Designing a nanobody against a gamma-glutamylcyclotransferase family protein

The target is a gamma-glutamylcyclotransferase family protein from Opitutaceae.

Target sequence: MTRLFVYGTLKRGCKNHHHIAGQTYLGEARTAGGYRLYDLGDYPGMVAAPDDRDGVTGELWEVDDRALTHLDDFEGVNEGLYLRAPINLVNTTASETASAHTYLYARATAGCAVIGTTWTE

Starting nanobody, numbered sequentially along the chain: QVQLQESGGGLVQPGGSLRLSCAASGSTSLIYDMGWYRQAPGKQRELVAAISSTGYIVYADSVKGRFTISRDNAKNTVYLQMNSLKPEDTAVYYCTATLRFRGKDYWGQGTQVTVSS

The two are predicted to dock like this:
């Protein structure tokens, strides 16, 4: 089982949610500072941004290995579209700082608009 | 552009079966996900089943064990075998296709399934 932070189209109520819907929802979550959210057209991308202080909102899920393999494929990890990487979250379950992972956008963001803290659909 | 053509809907008695088909045509090389949503009158549209190009399958809890999704990648066609149908399954069933990485969805016109005694 892997803890996965999702912030984009995989969130509940968003267009691609069905790829994760059979897994275990753990609650709303927010990243620590150091991340920035971009509008990439029909989907968002989060990148490291050391000077960003507000964090990105999203959801924390627990996913099994089969679902994680599928999500890596859906996110184009082998094609270099997203990278699965550790993420620092705030406001998670208090005593559990268990490592979480997320999908960071792995391509250029020049010319893309910055979204605030939250992707909505 | 992708076009989706559904077939196989109709009227059936409770406990009966139907098989829905949906053929995709046009620019089909980027289709990742194909599947079925349904919408009953006065209800929100809901996912029924989806299958990826690599064979990853998702079902709604309400249909597990009764419905089976399958896909023929060579024909760009998705199928939904619906067994043990209940009145609650009455809805318009929409075929969908999702392209990789862009979030764009294509939708069929829908086919009516009515389960009534």
């Amino acid at each position: 089982m892997t803890r996965l932070f999702v912030y984009g189209t995989l969130k509940r109520g968003c267009k691609n949610h069905h790829h994760i819907a059979g897994q275990t929802y753990l609650g709303e979550a927010r990243t620590a500072g150091g991340y920035r959210l971009y509008d990439l057209g029909d989907y968002p991308g989060m990148v490291a941004a050391p000077d960003d202080r507000d964090g990105v909102t999203g959801e924390l899920w627990e996913v099994d290995d089969r679902a994680l393999t599928h999500l890596d494929d859906f996110e184009g990890v082998n094609e270099g579209l997203y990278l699965r990487a550790p993420i620092n979250l705030v406001n998670t379950t208090a005593s559990e700082t268990a490592s979480a992972h997320t999908y960071l956008y792995a391509r250029a963001t020049a010319g893309c608009a910055v979204i605030g803290t939250t992707w909505t659909e | 552009q992708v076009q989706l053509q559904e077939s196989g809907g109709g009227l059936v008695q409770p406990g009966g079966s139907l098989r829905l088909s949906c053929a995709a045509s046009g620019s089909t090389s980027l289709i990742y996900d194909m599947g079925w949503y349904r919408q009953a009158p006065g209800k929100q549209r809901e996912l029924v089943a989806a299958i990826s190009s690599t064979g990853y399958i998702v079902y709604a809890d309400s249909v597990k064990g009764r419905f089976t999704i399958s896909r023929d990648n060579a024909k760009n066609t998705v199928y939904l075998q619906m067994n043990s149908l209940k009145p609650e399954d009455t809805a318009v069933y929409y075929c969908t296709a999702t392209l990789r990485f862009r979030g764009k969805d294509y939708w069929g016109q829908g086919t009516q399934v009515t389960v009534s005694s």

The structures and binding effects here are all computed predictions, so experiments might show something different.

Step 1 makes the substitution F101I in the starting design, our template until a better variant replaces it. The binder's F101, in CDR3, rests against target E79 and L81. Keep or toss, binding-wise?

Prediction: Either. Binding is essentially unaffected, and the template stays. Isoleucine touches the same residues, and binder R102 gains contact with target L81. A hydrophobic side chain seems to serve here without being aromatic.

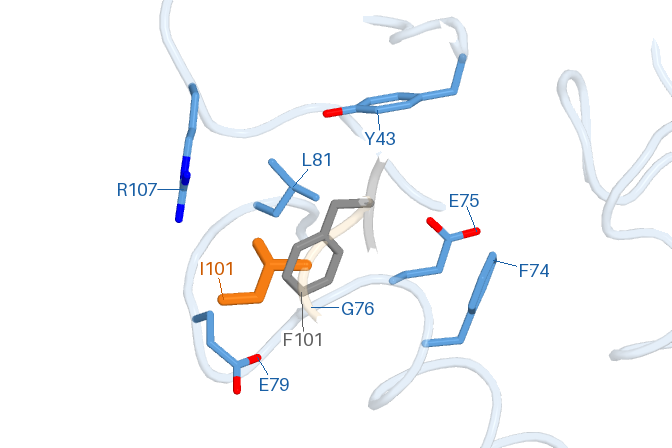
F101I near target E79 and L81, with the old side chain gray, the new one orange and target residues blue. These views use one predicted model apiece and draw its polar contacts as dashes; only those that persist from model to model count as bonds in the text.

Step 2 tries T54Q+R100K. The binder's T54, in CDR2, only grazes target D73, while R100, in CDR3, forms salt bridges with target D73 and E79. Does this variant hold on to the target more tightly?

Prediction: Seemingly not; its grip loosens, and no reliable binding arrangement emerges. Lysine keeps the charge but may bridge the acids less well than arginine's broad guanidinium group. The longer glutamine could also be responsible.

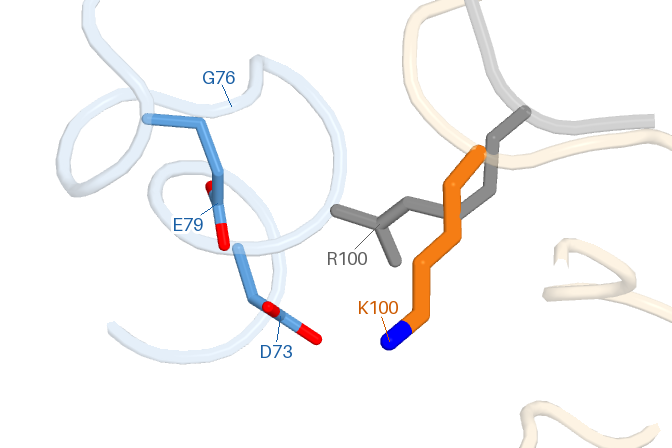
R100K beside target D73 and E79.

Step 3 turns to the binder's Y56, in CDR2, which lies against R66, A67 and H70 on a target helix. What happens to binding when the binder carries Y56H?

Prediction: Binding probably deteriorates. The binder's placement becomes uncertain, perhaps because histidine's smaller, more polar ring covers the helix less well.

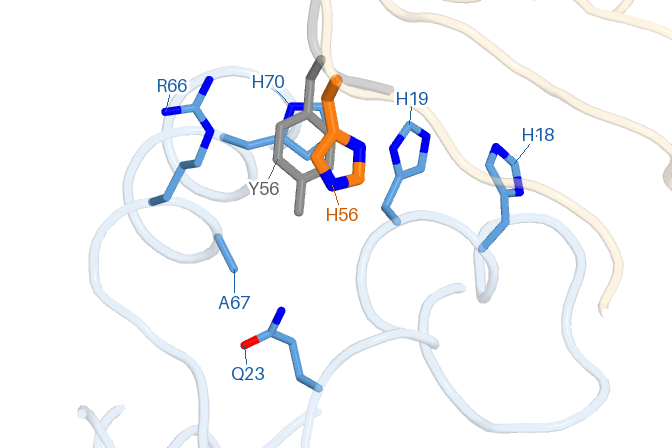
Y56H near target R66, A67 and H70.

Step 4 is Y32F. The binder's Y32, in CDR1, hydrogen-bonds to target H70 and D73 and presses against both, as well as target F74. Is binding increased, decreased or unchanged?

Prediction: Increased, and Y32F enters the template. The ring gives up its hydrogen bonds but keeps its neighbors and adds target H19. The backbone of binder G55 gains a hydrogen bond to target R66, while binder D33 loses one to target H19. Burying a hydroxyl costs it its water, so a plain ring may settle more comfortably here.

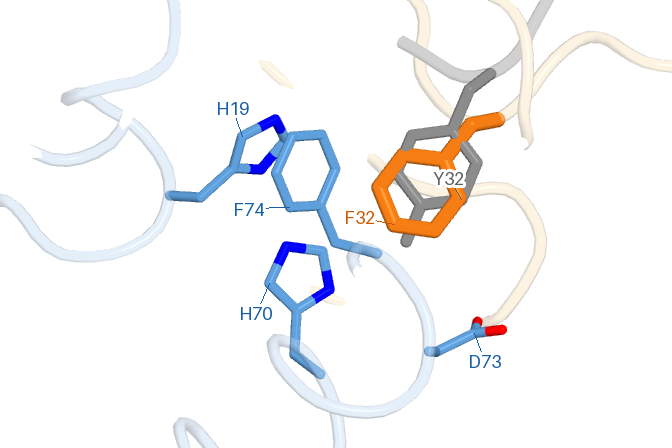
Y32F among target H19, H70, D73 and F74.

Step 5 returns to the binder's Y56 and its contacts with target R66, A67 and H70. Were the binder to carry Y56R, how would it fare relative to the template?

Prediction: Likely far worse, with no dependable fit to the target. Arginine removes the aromatic face and brings a positive charge near target R66, and either could hurt.

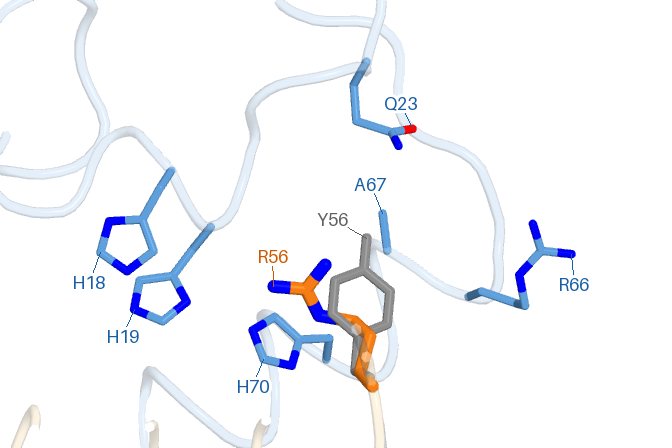
Y56R near target R66, A67 and H70.

Step 6 combines F32L+R102V. The binder's F32 sits among target H19, H70, D73 and F74. Its R102, in CDR3, hydrogen-bonds to target T9, leans on Y43 and F74, and forms a salt bridge with E75. Does the pair strengthen binding?

Prediction: No, binding gets much weaker, and the complex is left unresolved. Leucine lacks the flat ring and valine lacks arginine's reach and charge, but their effects cannot be separated.

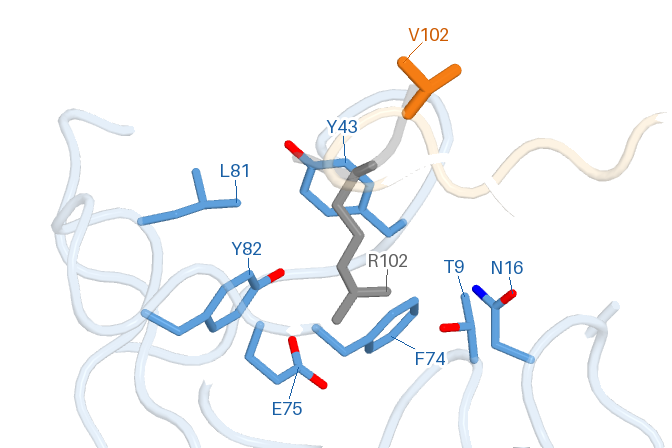
R102V near target T9, Y43, F74 and E75.

Step 7 tries D33G+R102T. The binder's D33, in CDR1, hydrogen-bonds to target H18, and R102 engages target T9, Y43, F74 and E75. Keep or toss?

Prediction: Toss; binding worsens sharply, and the binder finds no convincing position. Glycine has no side chain to offer target H18, and threonine is short and neutral, so either loss could matter.

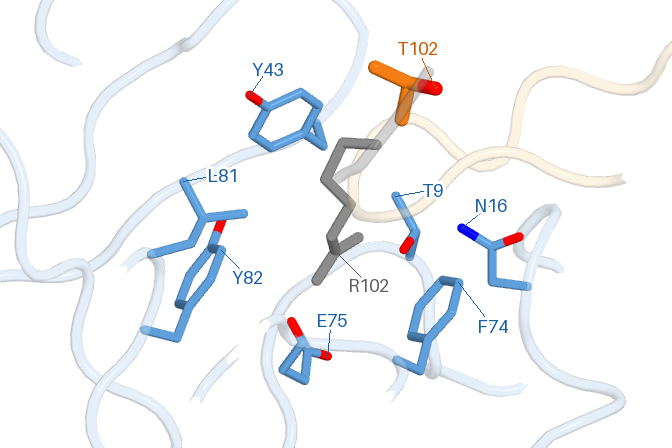
R102T near target T9, Y43, F74 and E75.

Step 8 changes the binder's K104, a CDR3 residue with no lasting target contact. Does the K104F variant hold on more tightly?

Prediction: Seemingly not; its grip loosens greatly, and its placement is unreliable. The contacts do not explain this, though an effect on the loop's shape or charge is possible.

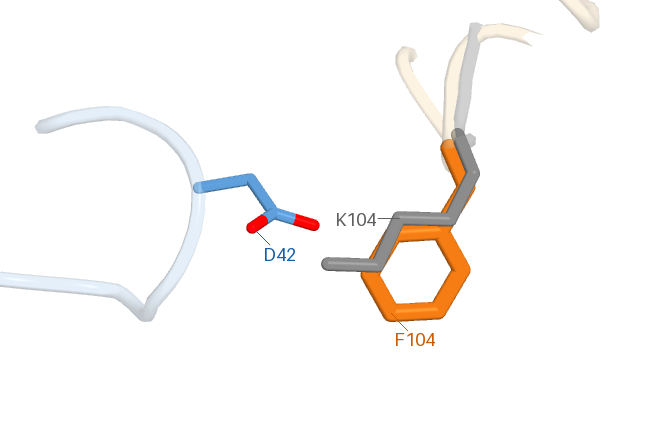
K104F with target D42.

Step 9 alters only the binder's R100, the salt-bridge partner of target D73 and E79. What happens to binding with R100S?

Prediction: Binding probably deteriorates badly, leaving no well-defined complex. Serine can neither span the acids nor balance their charge. Since the lysine variant in step 2 also suffers, arginine's shape may count as well, although that variant has another substitution.

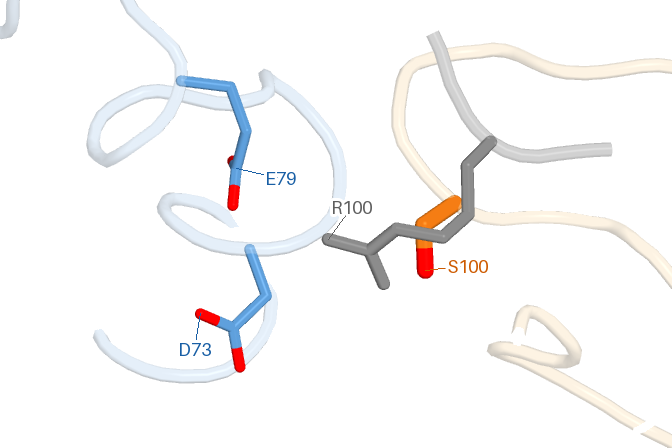
R100S beside target D73 and E79.

Step 10 is F32Y+D33N. The binder's F32 touches target H19, H70, D73 and F74, and D33 hydrogen-bonds to target H18. Is binding increased, decreased or unchanged?

Prediction: Greatly decreased, with no trustworthy arrangement. Restoring tyrosine undoes the gain of step 4, yet the starting design forms an interface with that same tyrosine. It differs from this variant only at position 33, which suggests that aspartate's charge is useful near the target's histidines.

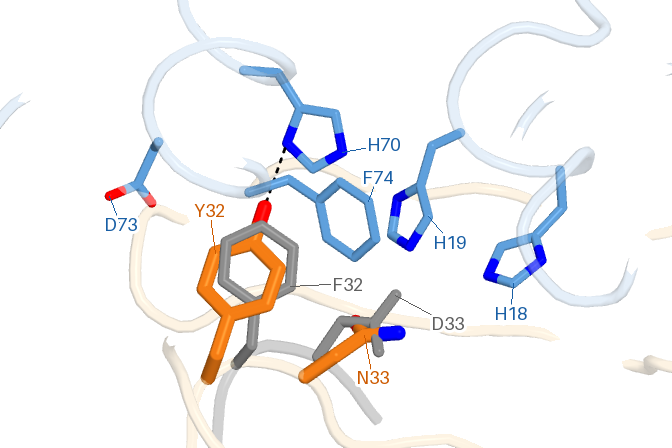
F32Y+D33N near target H18, H19, H70, D73 and F74.

Step 11 changes the binder's F32 alone, in its niche between target H19, H70, D73 and F74. How would F32I fare relative to the template?

Prediction: Likely far worse, and where the binder sits becomes unclear. Isoleucine is hydrophobic too, but its branched shape probably cannot replace a flat ring among these mostly aromatic neighbors.

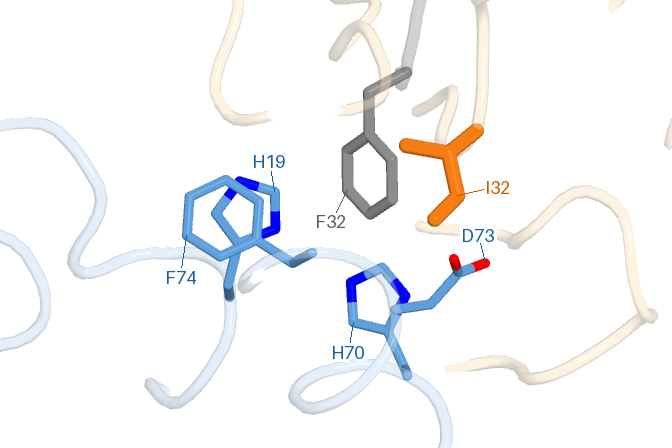
F32I among target H19, H70, D73 and F74.

Step 12 places isoleucine where the binder's Y56 covers target R66, A67 and H70. Does Y56I strengthen binding?

Prediction: No, binding gets much weaker, and no credible fit appears. With histidine and arginine also falling short, the helix seems to favor a large aromatic face over polarity, length or hydrophobicity alone.

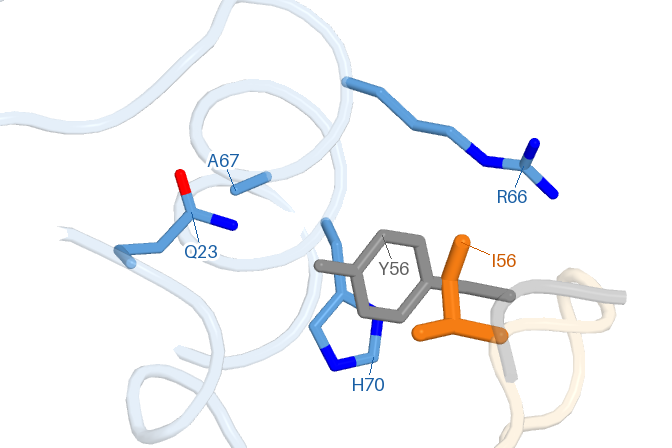
Y56I near target R66, A67 and H70.

Step 13 is F32K, replacing the binder's ring that contacts target H19, H70, D73 and F74. Keep or toss?

Prediction: Toss; binding worsens greatly, and the docking is uncertain. Lysine could in principle pair with target D73, but that apparently does not repay losing the ring and putting a charge in its place.

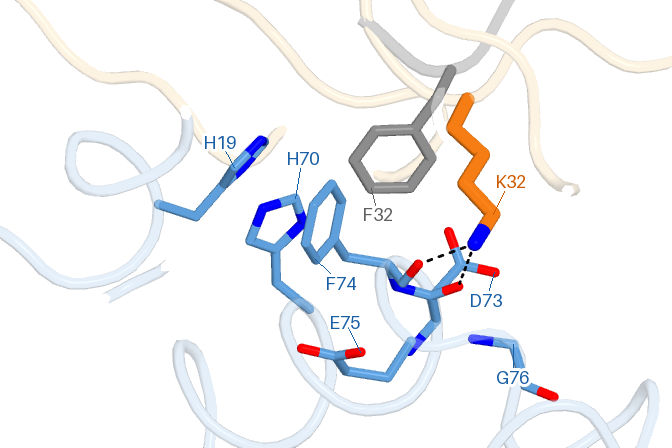
F32K among target H19, H70, D73 and F74.

Step 14 joins Y56T+R102M. The binder's Y56 lies along target R66, A67 and H70, while R102 meets target T9, Y43, F74 and E75. Does this variant hold on more tightly?

Prediction: Seemingly not; its grip loosens drastically, with no settled position on the target. Threonine offers little surface, and methionine, though long, cannot form a salt bridge. Either or both may be to blame.

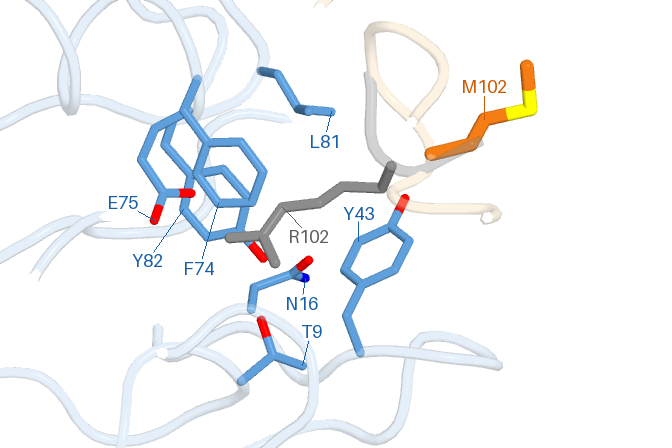
R102M near target T9, Y43, F74 and E75, with the variant laid onto the earlier design's pose.

Step 15 tests R102T by itself, at the binder position that reaches target T9, Y43, F74 and E75. What happens to binding?

Prediction: Binding probably deteriorates severely, and the complex cannot be placed reliably. Threonine presumably falls short of both the aromatic rings and the acid. This substitution is enough to account for step 7, so that step says little about D33G.

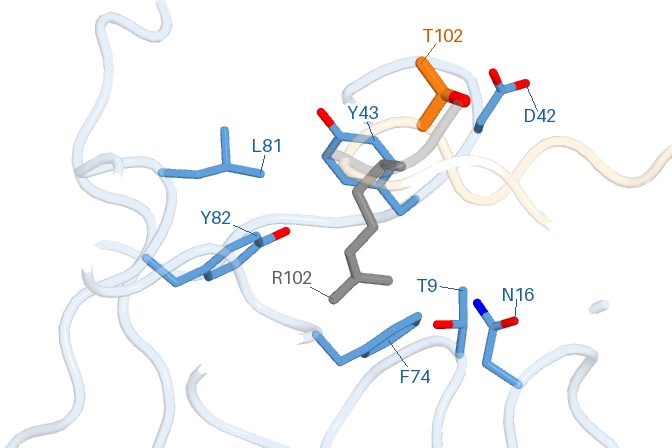
R102T near target T9, Y43 and F74.

Step 16 is T98E. The binder's T98, in CDR3, makes no consistent contact with the target. Is binding increased, decreased or unchanged?

Prediction: Increased, and T98E joins Y32F in the template. The glutamate hydrogen-bonds to target H19. Its extra length probably lets a previously idle position reach the histidine, whose ring can donate a hydrogen bond to a carboxylate.

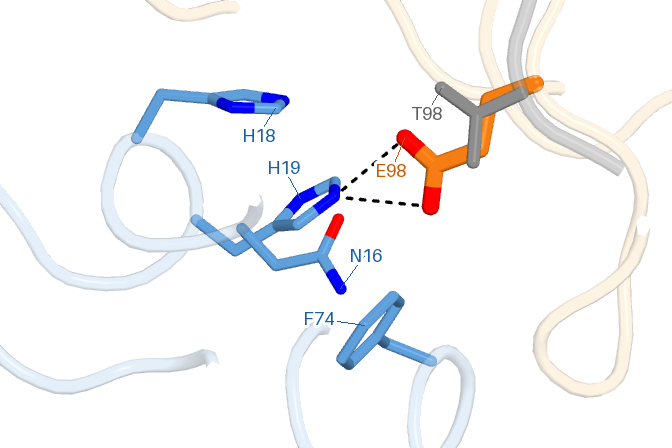
T98E near target N16, H18, H19 and F74.

Step 17 concerns the binder's D105, in CDR3, which forms a salt bridge with target K15. How would D105T fare relative to the template?

Prediction: Likely on par, so the template keeps its aspartate. Threonine makes no persistent target contact, suggesting that this salt bridge adds little, perhaps because water competes for both charges.

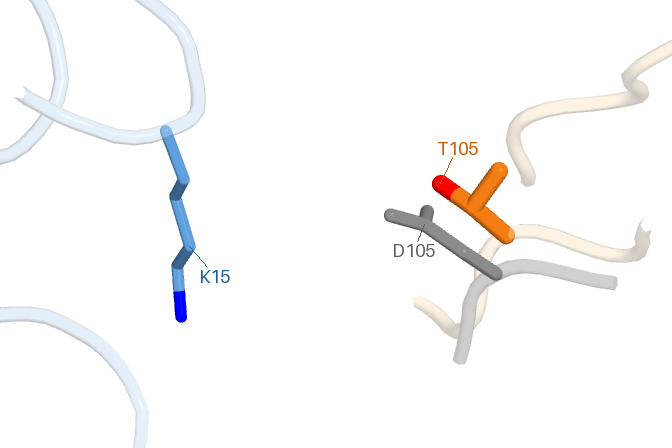
D105T with target K15.

Step 18 pairs V58I+F101L. The binder's V58, in CDR2, just brushes target H18, and F101 now rests on target G76 and E79. Does the pair strengthen binding?

Prediction: Yes, it strengthens binding, and both substitutions enter the template. I58 makes fuller contact with target H18, and L101 lies against target E79 and L81, although binder D33 loses its hydrogen bond to H18. Snugger nonpolar contact is a plausible reason, but neither substitution can be credited alone.

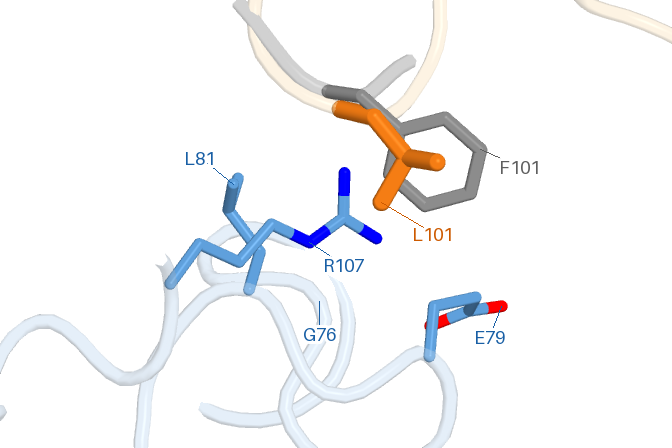
F101L near target G76, E79 and L81.

Step 19 is R102E, reversing the charge of the binder residue that engages target T9, Y43, F74 and E75. Keep or toss?

Prediction: Toss; binding worsens sharply. Glutamate loses those contacts and only skims target D42, and the salt bridge from binder D105 to target K15 disappears too. Repulsion from target E75 may add to the cost of losing arginine, which the neutral threonine also fails to replace.

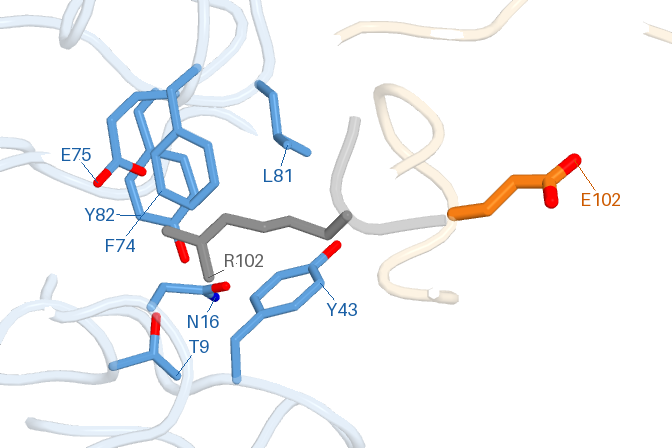
R102E near target T9, Y43, F74 and E75.

The best design overall is the template from step 18, carrying Y32F+V58I+T98E+F101L. It is predicted to bind far better than the starting nanobody, and its interface is modelled with confidence.

Final sequence: QVQLQESGGGLVQPGGSLRLSCAASGSTSLIFDMGWYRQAPGKQRELVAAISSTGYIIYADSVKGRFTISRDNAKNTVYLQMNSLKPEDTAVYYCTAELRLRGKDYWGQGTQVTVSS

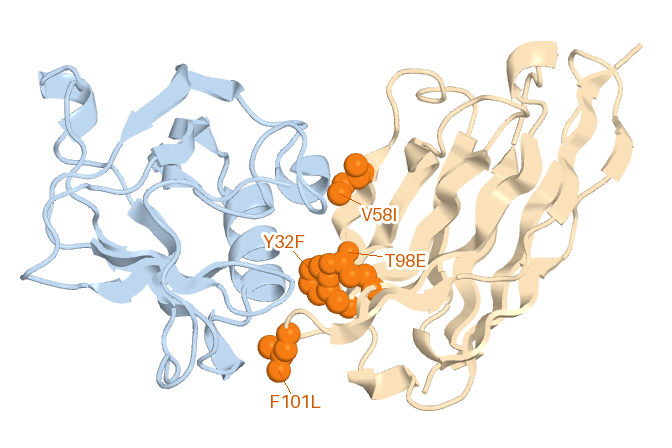
The whole final complex, with the target pale blue, the binder pale orange and the side chains that differ from the start as orange spheres.

So what does this target want from a binder? The predictions favor aromatic rings at binder positions 32 and 56: phenylalanine among target H19, H70, D73 and F74, and tyrosine against target R66, A67 and H70. They also favor arginines at binder positions 100 and 102, the first bridging target D73 and E79, the second pairing with target E75 while reaching T9, Y43 and F74.

Near the target's histidines, the predictions favor a binder glutamate at 98 to hydrogen-bond with H19, and keeping the aspartate at 33, which finally rests against H19. Binder L47, in the framework, and I58 supply nonpolar contact with target H18. Binder position 101 accepts several hydrophobic side chains beside target E79 and L81, with leucine favored in combination with I58. The salt bridge from binder D105 appears dispensable.

The changes to avoid, on these predictions, are replacing the binder's rings at 32 and 56 with aliphatic or charged side chains, putting histidine at 56, and shortening, neutralizing or reversing either arginine. Phenylalanine at binder position 104 is disfavored too, a reminder that a residue can matter without steadily touching the target.